The starting design is a nanobody directed at the UPF0102 protein DBY38_07250 from Eubacteriales, and it sits with its CDR2 and CDR3 loops against one of the target's helices.

Target sequence: MKKFNKSIGTHGERLAGKFLERSNYKIIQYNFSCRYGEVDIIALDKDVLCFIEVKSRFSLLYGSPREAVTCFKLKKLYKCAEFFILKHNISNINCRIDVIEVYFNYNNNLSKINHLKNVI

Starting nanobody: EVQLVESGGGVVQPGGSLRLSCAASGFALSSSAMSWVRQAPGKGPEWVSSIGPLFNFILYADSVKGRFTISRDNSKNTLYLQMNSLRPEDTALYYCAKEKPGSDEYDYSSQGTLVTVSS

Folding the sequences together gives this model.
Amino acid sequence: MKKFNKSIGTHGERLAGKFLERSNYKIIQYNFSCRYGEVDIIALDKDVLCFIEVKSRFSLLYGSPREAVTCFKLKKLYKCAEFFILKHNISNINCRIDVIEVYFNYNNNLSKINHLKNVI
Amino acid sequence: EVQLVESGGGVVQPGGSLRLSCAASGFALSSSAMSWVRQAPGKGPEWVSSIGPLFNFILYADSVKGRFTISRDNSKNTLYLQMNSLRPEDTALYYCAKEKPGSDEYDYSSQGTLVTVSS
Repeated sequence: MKKFNKSIGTHGERLAGKFLERSNYKIIQYNFSCRYGEVDIIALDKDVLCFIEVKSRFSLLYGSPREAVTCFKLKKLYKCAEFFILKHNISNINCRIDVIEVYFNYNNNLSKINHLKNVI
Repeated sequence: EVQLVESGGGVVQPGGSLRLSCAASGFALSSSAMSWVRQAPGKGPEWVSSIGPLFNFILYADSVKGRFTISRDNSKNTLYLQMNSLRPEDTALYYCAKEKPGSDEYDYSSQGTLVTVSS
């Protein structure tokens, strides 16, 4: 049974969360979903509310070009973040959309984490 | 009542420029996400660009990135689309649309202005 793609995604999100906590972020929620999309991690960077997409990658070829988050994905993230803000009646807070890239070697060993802040 | 009235369309040669305007009434542009959408003859609607009040949000379709610029003037309650380096495939009916908050649906749109790029 092939479950490595689903397993690596869940593992990547957990590692991204631990990375954020070590960086003094406060995790608000994992895997927020609405009918327009989903957000992998919602966290506070001090007074900035961050909506974070996590991308997990297997790379057997180091130095492969980074695949950018598409404009459609960014728009879906924006709408989902907007829905979260409205749902929780949040106001007067700075917000940010980030991407965290989690790179694995074989055997699911962590190789590198890239935190791309403010990608909009 | 919400109204969106666009202008600025016309005929231009390849490589030329046009600036579209979309005047809004009945709501503040500063409070809503707005989009430009185009529809080429015989095709379905194609999203072009969006601007919104959160996150300094501005996004472009890949086909127009680097050539088109969306902006707004809150004092005039007017949305703009500056179109540079126009190509024949940019020929379409262009309209502006107001997005529903937290949704991928539009609740209002303008009638559209025709942009024709041909030699």

All structures here are predictions, and each binding outcome is computed from them rather than measured. Residues are numbered sequentially along each chain, not by an antibody scheme.

In CDR2, Phe55 lies between the target's helix and neighbouring strands, with Leu54 and Phe57 nearby on target Tyr78. The binder's Trp47, Ser50 and Leu59 gather around target Lys75. From CDR3, Glu99 forms salt bridges with target Lys75 and Lys79, while Ser103 and Asp104 reach Tyr36 in a target loop. Each variant is compared with its parent, the best design up to that point.

## Variant 1

Changing phenylalanine 55 to tryptophan weakens predicted binding. The phenyl ring occupies a largely hydrophobic site formed by target Phe51, Tyr78, Ala81, Cys95, Arg96 and Ile97. With tryptophan the nanobody cannot be placed reliably, suggesting that the larger indole fits poorly.

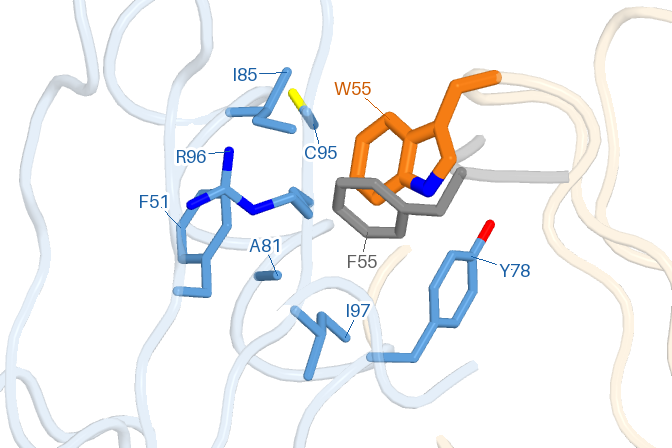
Phenylalanine 55 (gray) to tryptophan (orange), with target residues including Phe51, Tyr78 and Ile97 in blue. Only one of the repeated predictions is pictured each time, with dashes for its possible hydrogen bonds; the text counts only contacts that most of the models share.

## Variant 2

Phenylalanine 55 to serine, leucine 59 to isoleucine and proline 101 to lysine together give weaker predicted binding. In the parent, Leu59 rests on target Leu74 and Lys75, and Pro101 only grazes target Glu82 and Leu86. No dependable complex emerges. Losing the ring at 55 is a plausible cause, though the three effects cannot be separated.

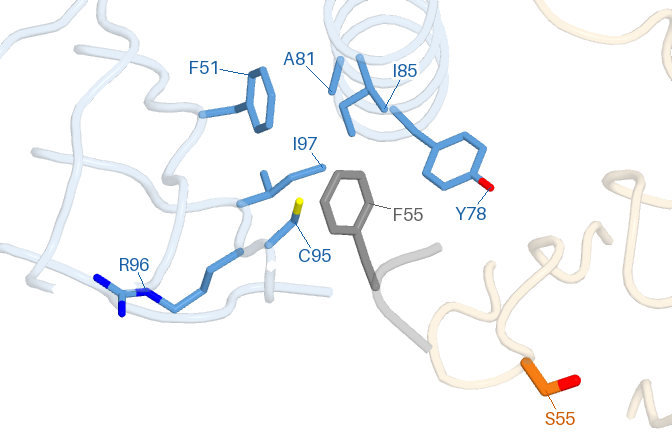
Phenylalanine 55 to serine, overlaid on the parent's pose near target Phe51, Tyr78 and Ile97.

## Variant 3

With leucine 54 to alanine, phenylalanine 57 to leucine and glycine 102 to asparagine, predicted binding is weaker. The parent's Leu54 touches target Tyr78 and Glu82, and its Phe57 meets Lys75, Tyr78 and Ile120. Shrinking both may uncover Tyr78, but the variant's placement is too uncertain to confirm this.

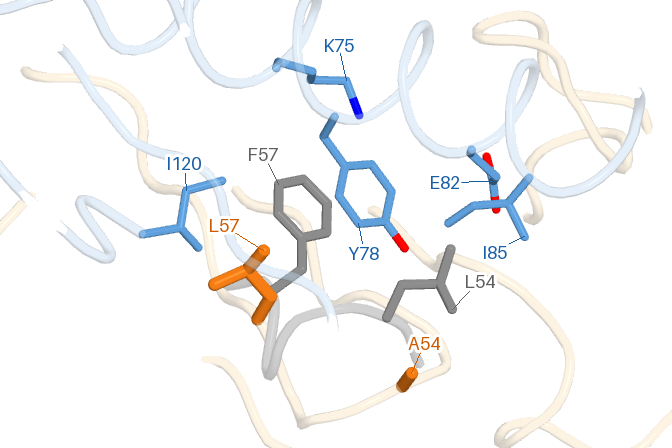
Phenylalanine 57 to leucine and leucine 54 to alanine, overlaid on the parent's pose beside target Tyr78, Glu82 and Ile120.

## Variant 4

This variant combines phenylalanine 57 to serine, glutamate 99 to serine and glycine 102 to isoleucine, and is predicted to bind more weakly. It has no clear binding mode. Serine can reproduce neither the broad packing of Phe57 nor the salt bridges of Glu99, so either loss could contribute.

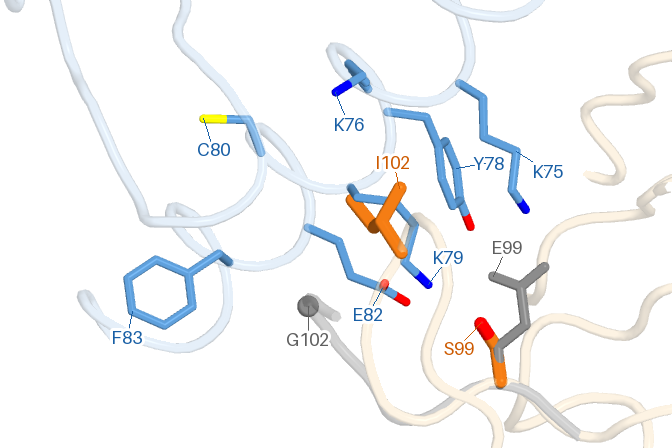
Glycine 102 to isoleucine and glutamate 99 to serine, overlaid on the parent's pose near target Lys75, Lys79 and Glu82.

## Variant 5

Leucine 54 to isoleucine weakens predicted binding. Isoleucine is the same size but branches closer to the backbone, which might disturb the loop or its fit against target Tyr78 and Glu82. There is no trustworthy model in which to check.

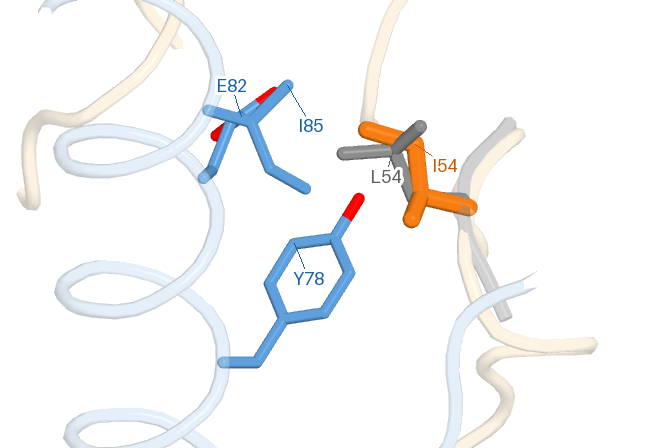
Leucine 54 to isoleucine, with target Tyr78, Glu82 and Ile85.

## Variant 6

Proline 101 to alanine gives weaker predicted binding. The complex becomes uncertain, which proline's marginal contact with target Glu82 and Leu86 does not explain.

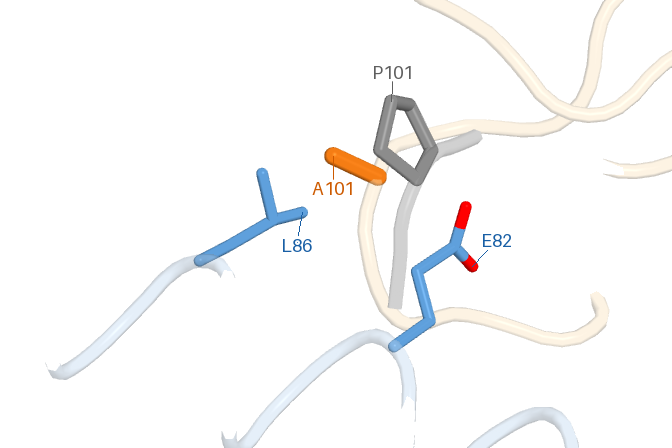
Proline 101 to alanine, with target Glu82 and Leu86.

## Variant 7

When glycine 102 to asparagine is made alone, predicted binding is weaker. The parent's glycine hydrogen-bonds through its backbone to target Glu82, whereas the variant finds no convincing placement. A polar amide may be a poor match for the nearby target Phe83 and Leu86.

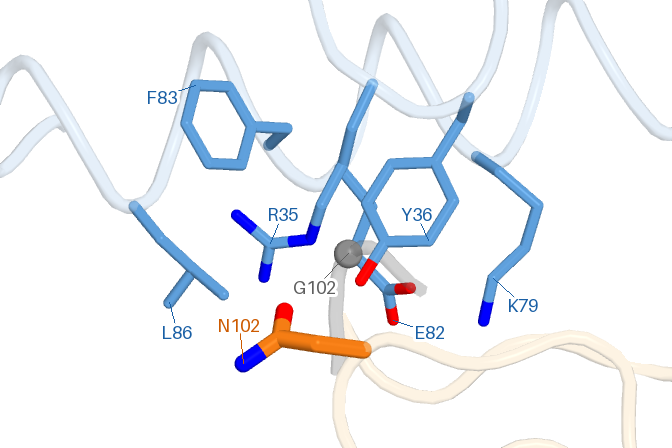
Glycine 102 to asparagine, near target Glu82, Phe83 and Leu86.

## Variant 8

Combining phenylalanine 55 to aspartate, isoleucine 58 to methionine and glutamate 99 to aspartate weakens predicted binding. Ile58 has no consistent target contact, and the variant's contacts are unresolved. Aspartate would bring charge into the hydrophobic site at 55, and at 99 may be too short to bridge both target lysines.

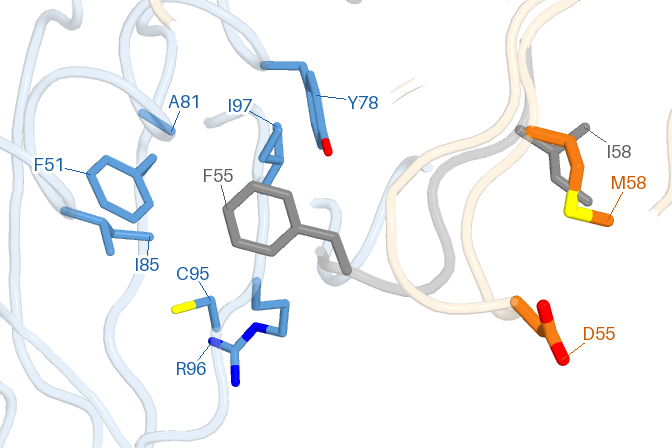
Phenylalanine 55 to aspartate and isoleucine 58 to methionine, overlaid on the parent's pose with target Phe51, Tyr78 and Ile97.

## Variant 9

After isoleucine 58 to leucine, glutamate 99 to asparagine and aspartate 104 to tyrosine, predicted binding is weaker. Asparagine lacks the charge that pairs with target Lys75 and Lys79, and tyrosine adds bulk beside target Tyr36. Without a reliable structure, the cause remains open.

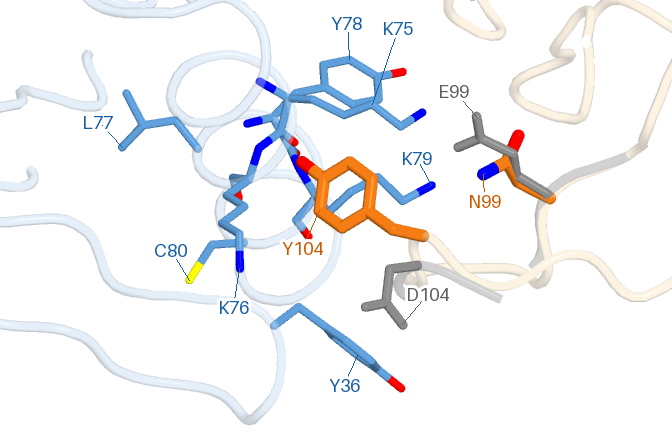
Aspartate 104 to tyrosine and glutamate 99 to asparagine, overlaid on the parent's pose near target Tyr36, Lys75 and Lys79.

## Variant 10

Phenylalanine 55 to glutamine makes predicted binding weaker. The nanobody's position is left undefined, probably because a flexible, polar side chain cannot replace the ring against target Phe51 and Ile97. The starting design remains the parent.

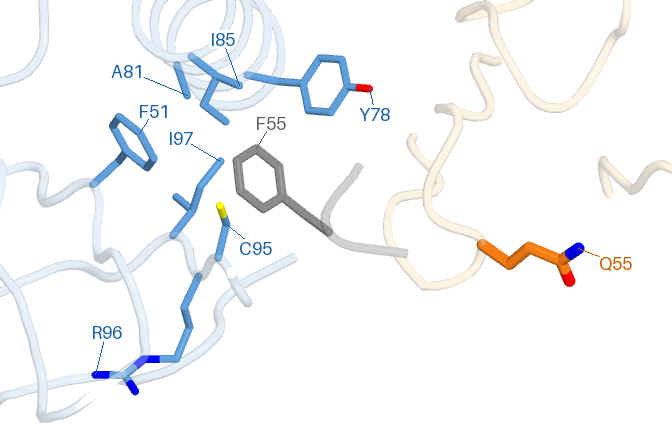
Phenylalanine 55 to glutamine, overlaid on the parent's pose among target Phe51, Tyr78 and Ile97.

## Variant 11

Phenylalanine 57 to methionine makes predicted binding stronger. Methionine keeps the packing on target Tyr78 and Ile120 while giving up Lys75, and a salt bridge appears between binder Glu105 and target Arg35. The flexible hydrophobic chain may let the nanobody settle more comfortably. Met57 is carried forward.

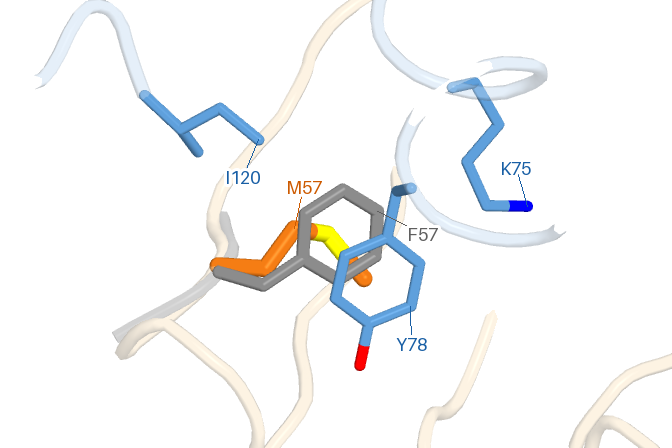
Phenylalanine 57 to methionine, with target Lys75, Tyr78 and Ile120.

## Variant 12

Changing aspartate 104 to leucine strengthens predicted binding. Aspartate lies only against target Tyr36, whereas leucine also reaches Lys75, Lys76 and Lys79. Binder Ser103 regains its hydrogen bond to Tyr36. An acid might seem the natural partner for lysines, but their long hydrocarbon stems also offer a packing surface, which leucine appears to use. Leu104 joins Met57 in the parent.

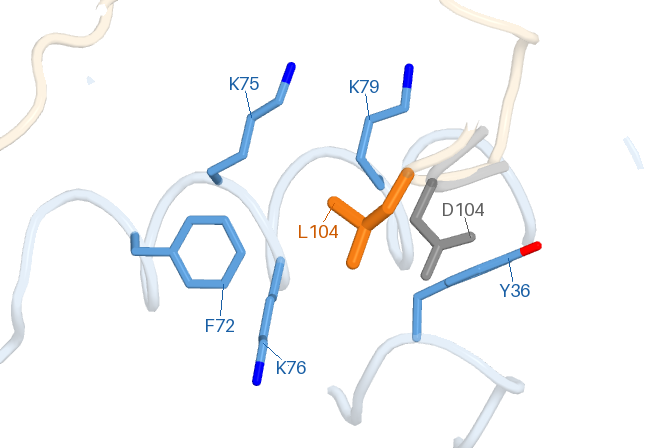
Aspartate 104 to leucine, with target Tyr36, Lys75, Lys76 and Lys79.

## Variant 13

With phenylalanine 55 to tyrosine, predicted binding is weaker. The ring leaves its site and merely brushes target Ile93 and Asn94, and binder Ser50 loses its packing against target Lys75. The site seems unable to accommodate the added hydroxyl, and Phe55 stays.

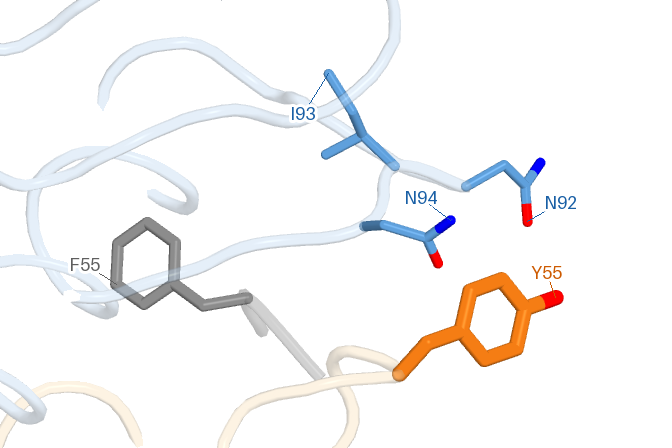
Phenylalanine 55 to tyrosine, with the parent overlaid on the variant's pose near target Asn92, Ile93 and Asn94.

## Variant 14

Glycine 52 to tyrosine, proline 101 to valine and glycine 102 to leucine together give stronger predicted binding. Tyr52 and Val101 turn glancing contacts into packing on target Tyr78 and Glu82, respectively. Leu102 retains the backbone hydrogen bond to Glu82 and lays its side chain across target Glu82, Phe83 and Leu86.

Elsewhere, binder Pro53, Phe55 and Met57 gain contacts with target Tyr78, Ile120 and Leu74, respectively, while binder Trp47, Ser50 and Leu54 lose packing on Phe72, Lys75 and Glu82. Fuller coverage of the helix probably explains the gain, though no single substitution can be credited. All three are carried forward.

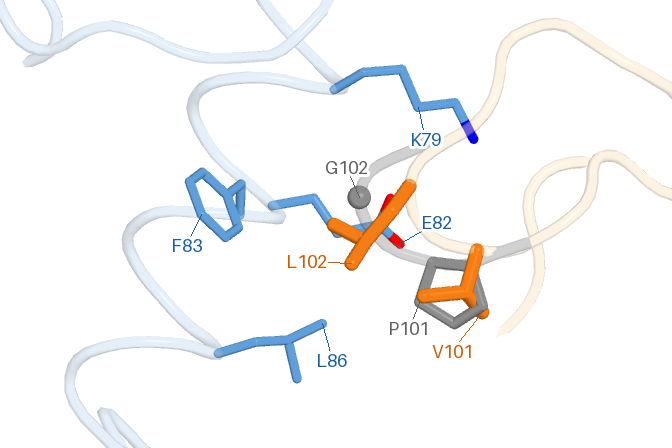
Glycine 102 to leucine and proline 101 to valine, with target Lys79, Glu82, Phe83 and Leu86.

## Variant 15

Tyrosine 52 to lysine, phenylalanine 55 to tyrosine and leucine 59 to glutamate make predicted binding far weaker. No credible complex results. Charges replace side chains that packed on target Tyr78 and on Cys71, Leu74 and Lys75, which may compound the cost already seen for Tyr55. The parent is retained.

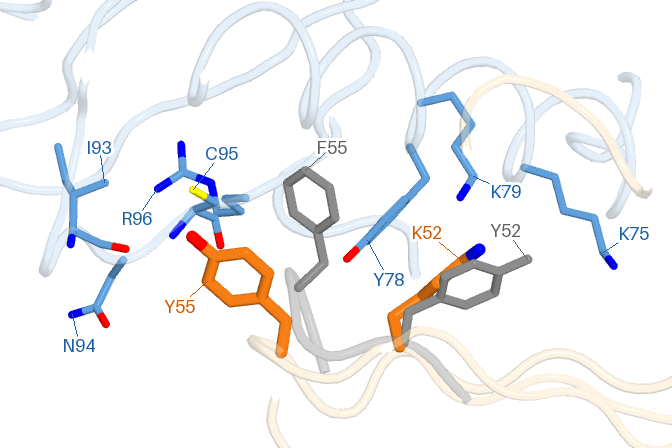
Phenylalanine 55 to tyrosine and tyrosine 52 to lysine, overlaid on the parent's pose near target Tyr78, Cys95 and Arg96.

## Variant 16

Leucine 102 to valine leaves predicted binding about the same. Valine preserves the backbone hydrogen bond to target Glu82 and the packing on Glu82 and Phe83, but falls short of Leu86, so that contact appears dispensable. The parent keeps Leu102.

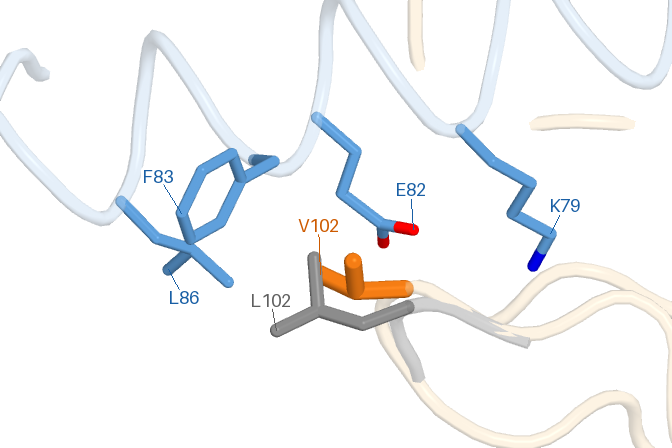
Leucine 102 to valine, with target Glu82, Phe83 and Leu86.

## The resulting design

The best design is variant 14, which carries Tyr52, Met57, Val101, Leu102 and Leu104. Its predicted binding is far stronger than that of the starting design, and its interface is modelled with moderate confidence.

Final nanobody: EVQLVESGGGVVQPGGSLRLSCAASGFALSSSAMSWVRQAPGKGPEWVSSIYPLFNMILYADSVKGRFTISRDNSKNTLYLQMNSLRPEDTALYYCAKEKVLSLEYDYSSQGTLVTVSS

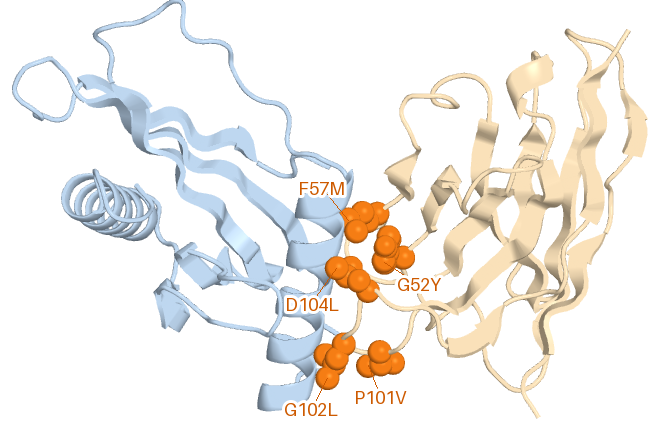
The whole final complex, with the target pale blue, the binder pale orange and side chains that differ from the start as orange spheres.

Against this target, the predictions favor a binder that fills the site between helix and strands with Phe55 and covers the helix with hydrophobic side chains. Tyr52, Leu54 and a flexible Met57 surround target Tyr78, and Leu59 rests on Leu74 and Lys75. In CDR3 they favor aliphatic residues: valine at 101 together with leucine or valine at 102 near target Glu82 and Phe83, and leucine at 104 against Tyr36 and the lysine stems. Glu99 keeps its salt bridges to target Lys75 and Lys79 and looks worth preserving, although it is never changed alone.

The predictions disfavor every replacement tried for Phe55, even other aromatics, as well as isoleucine at 54, alanine at 101 and asparagine at 102. Charges at 52 and 59 are also suspect, though that evidence comes only from a combined variant.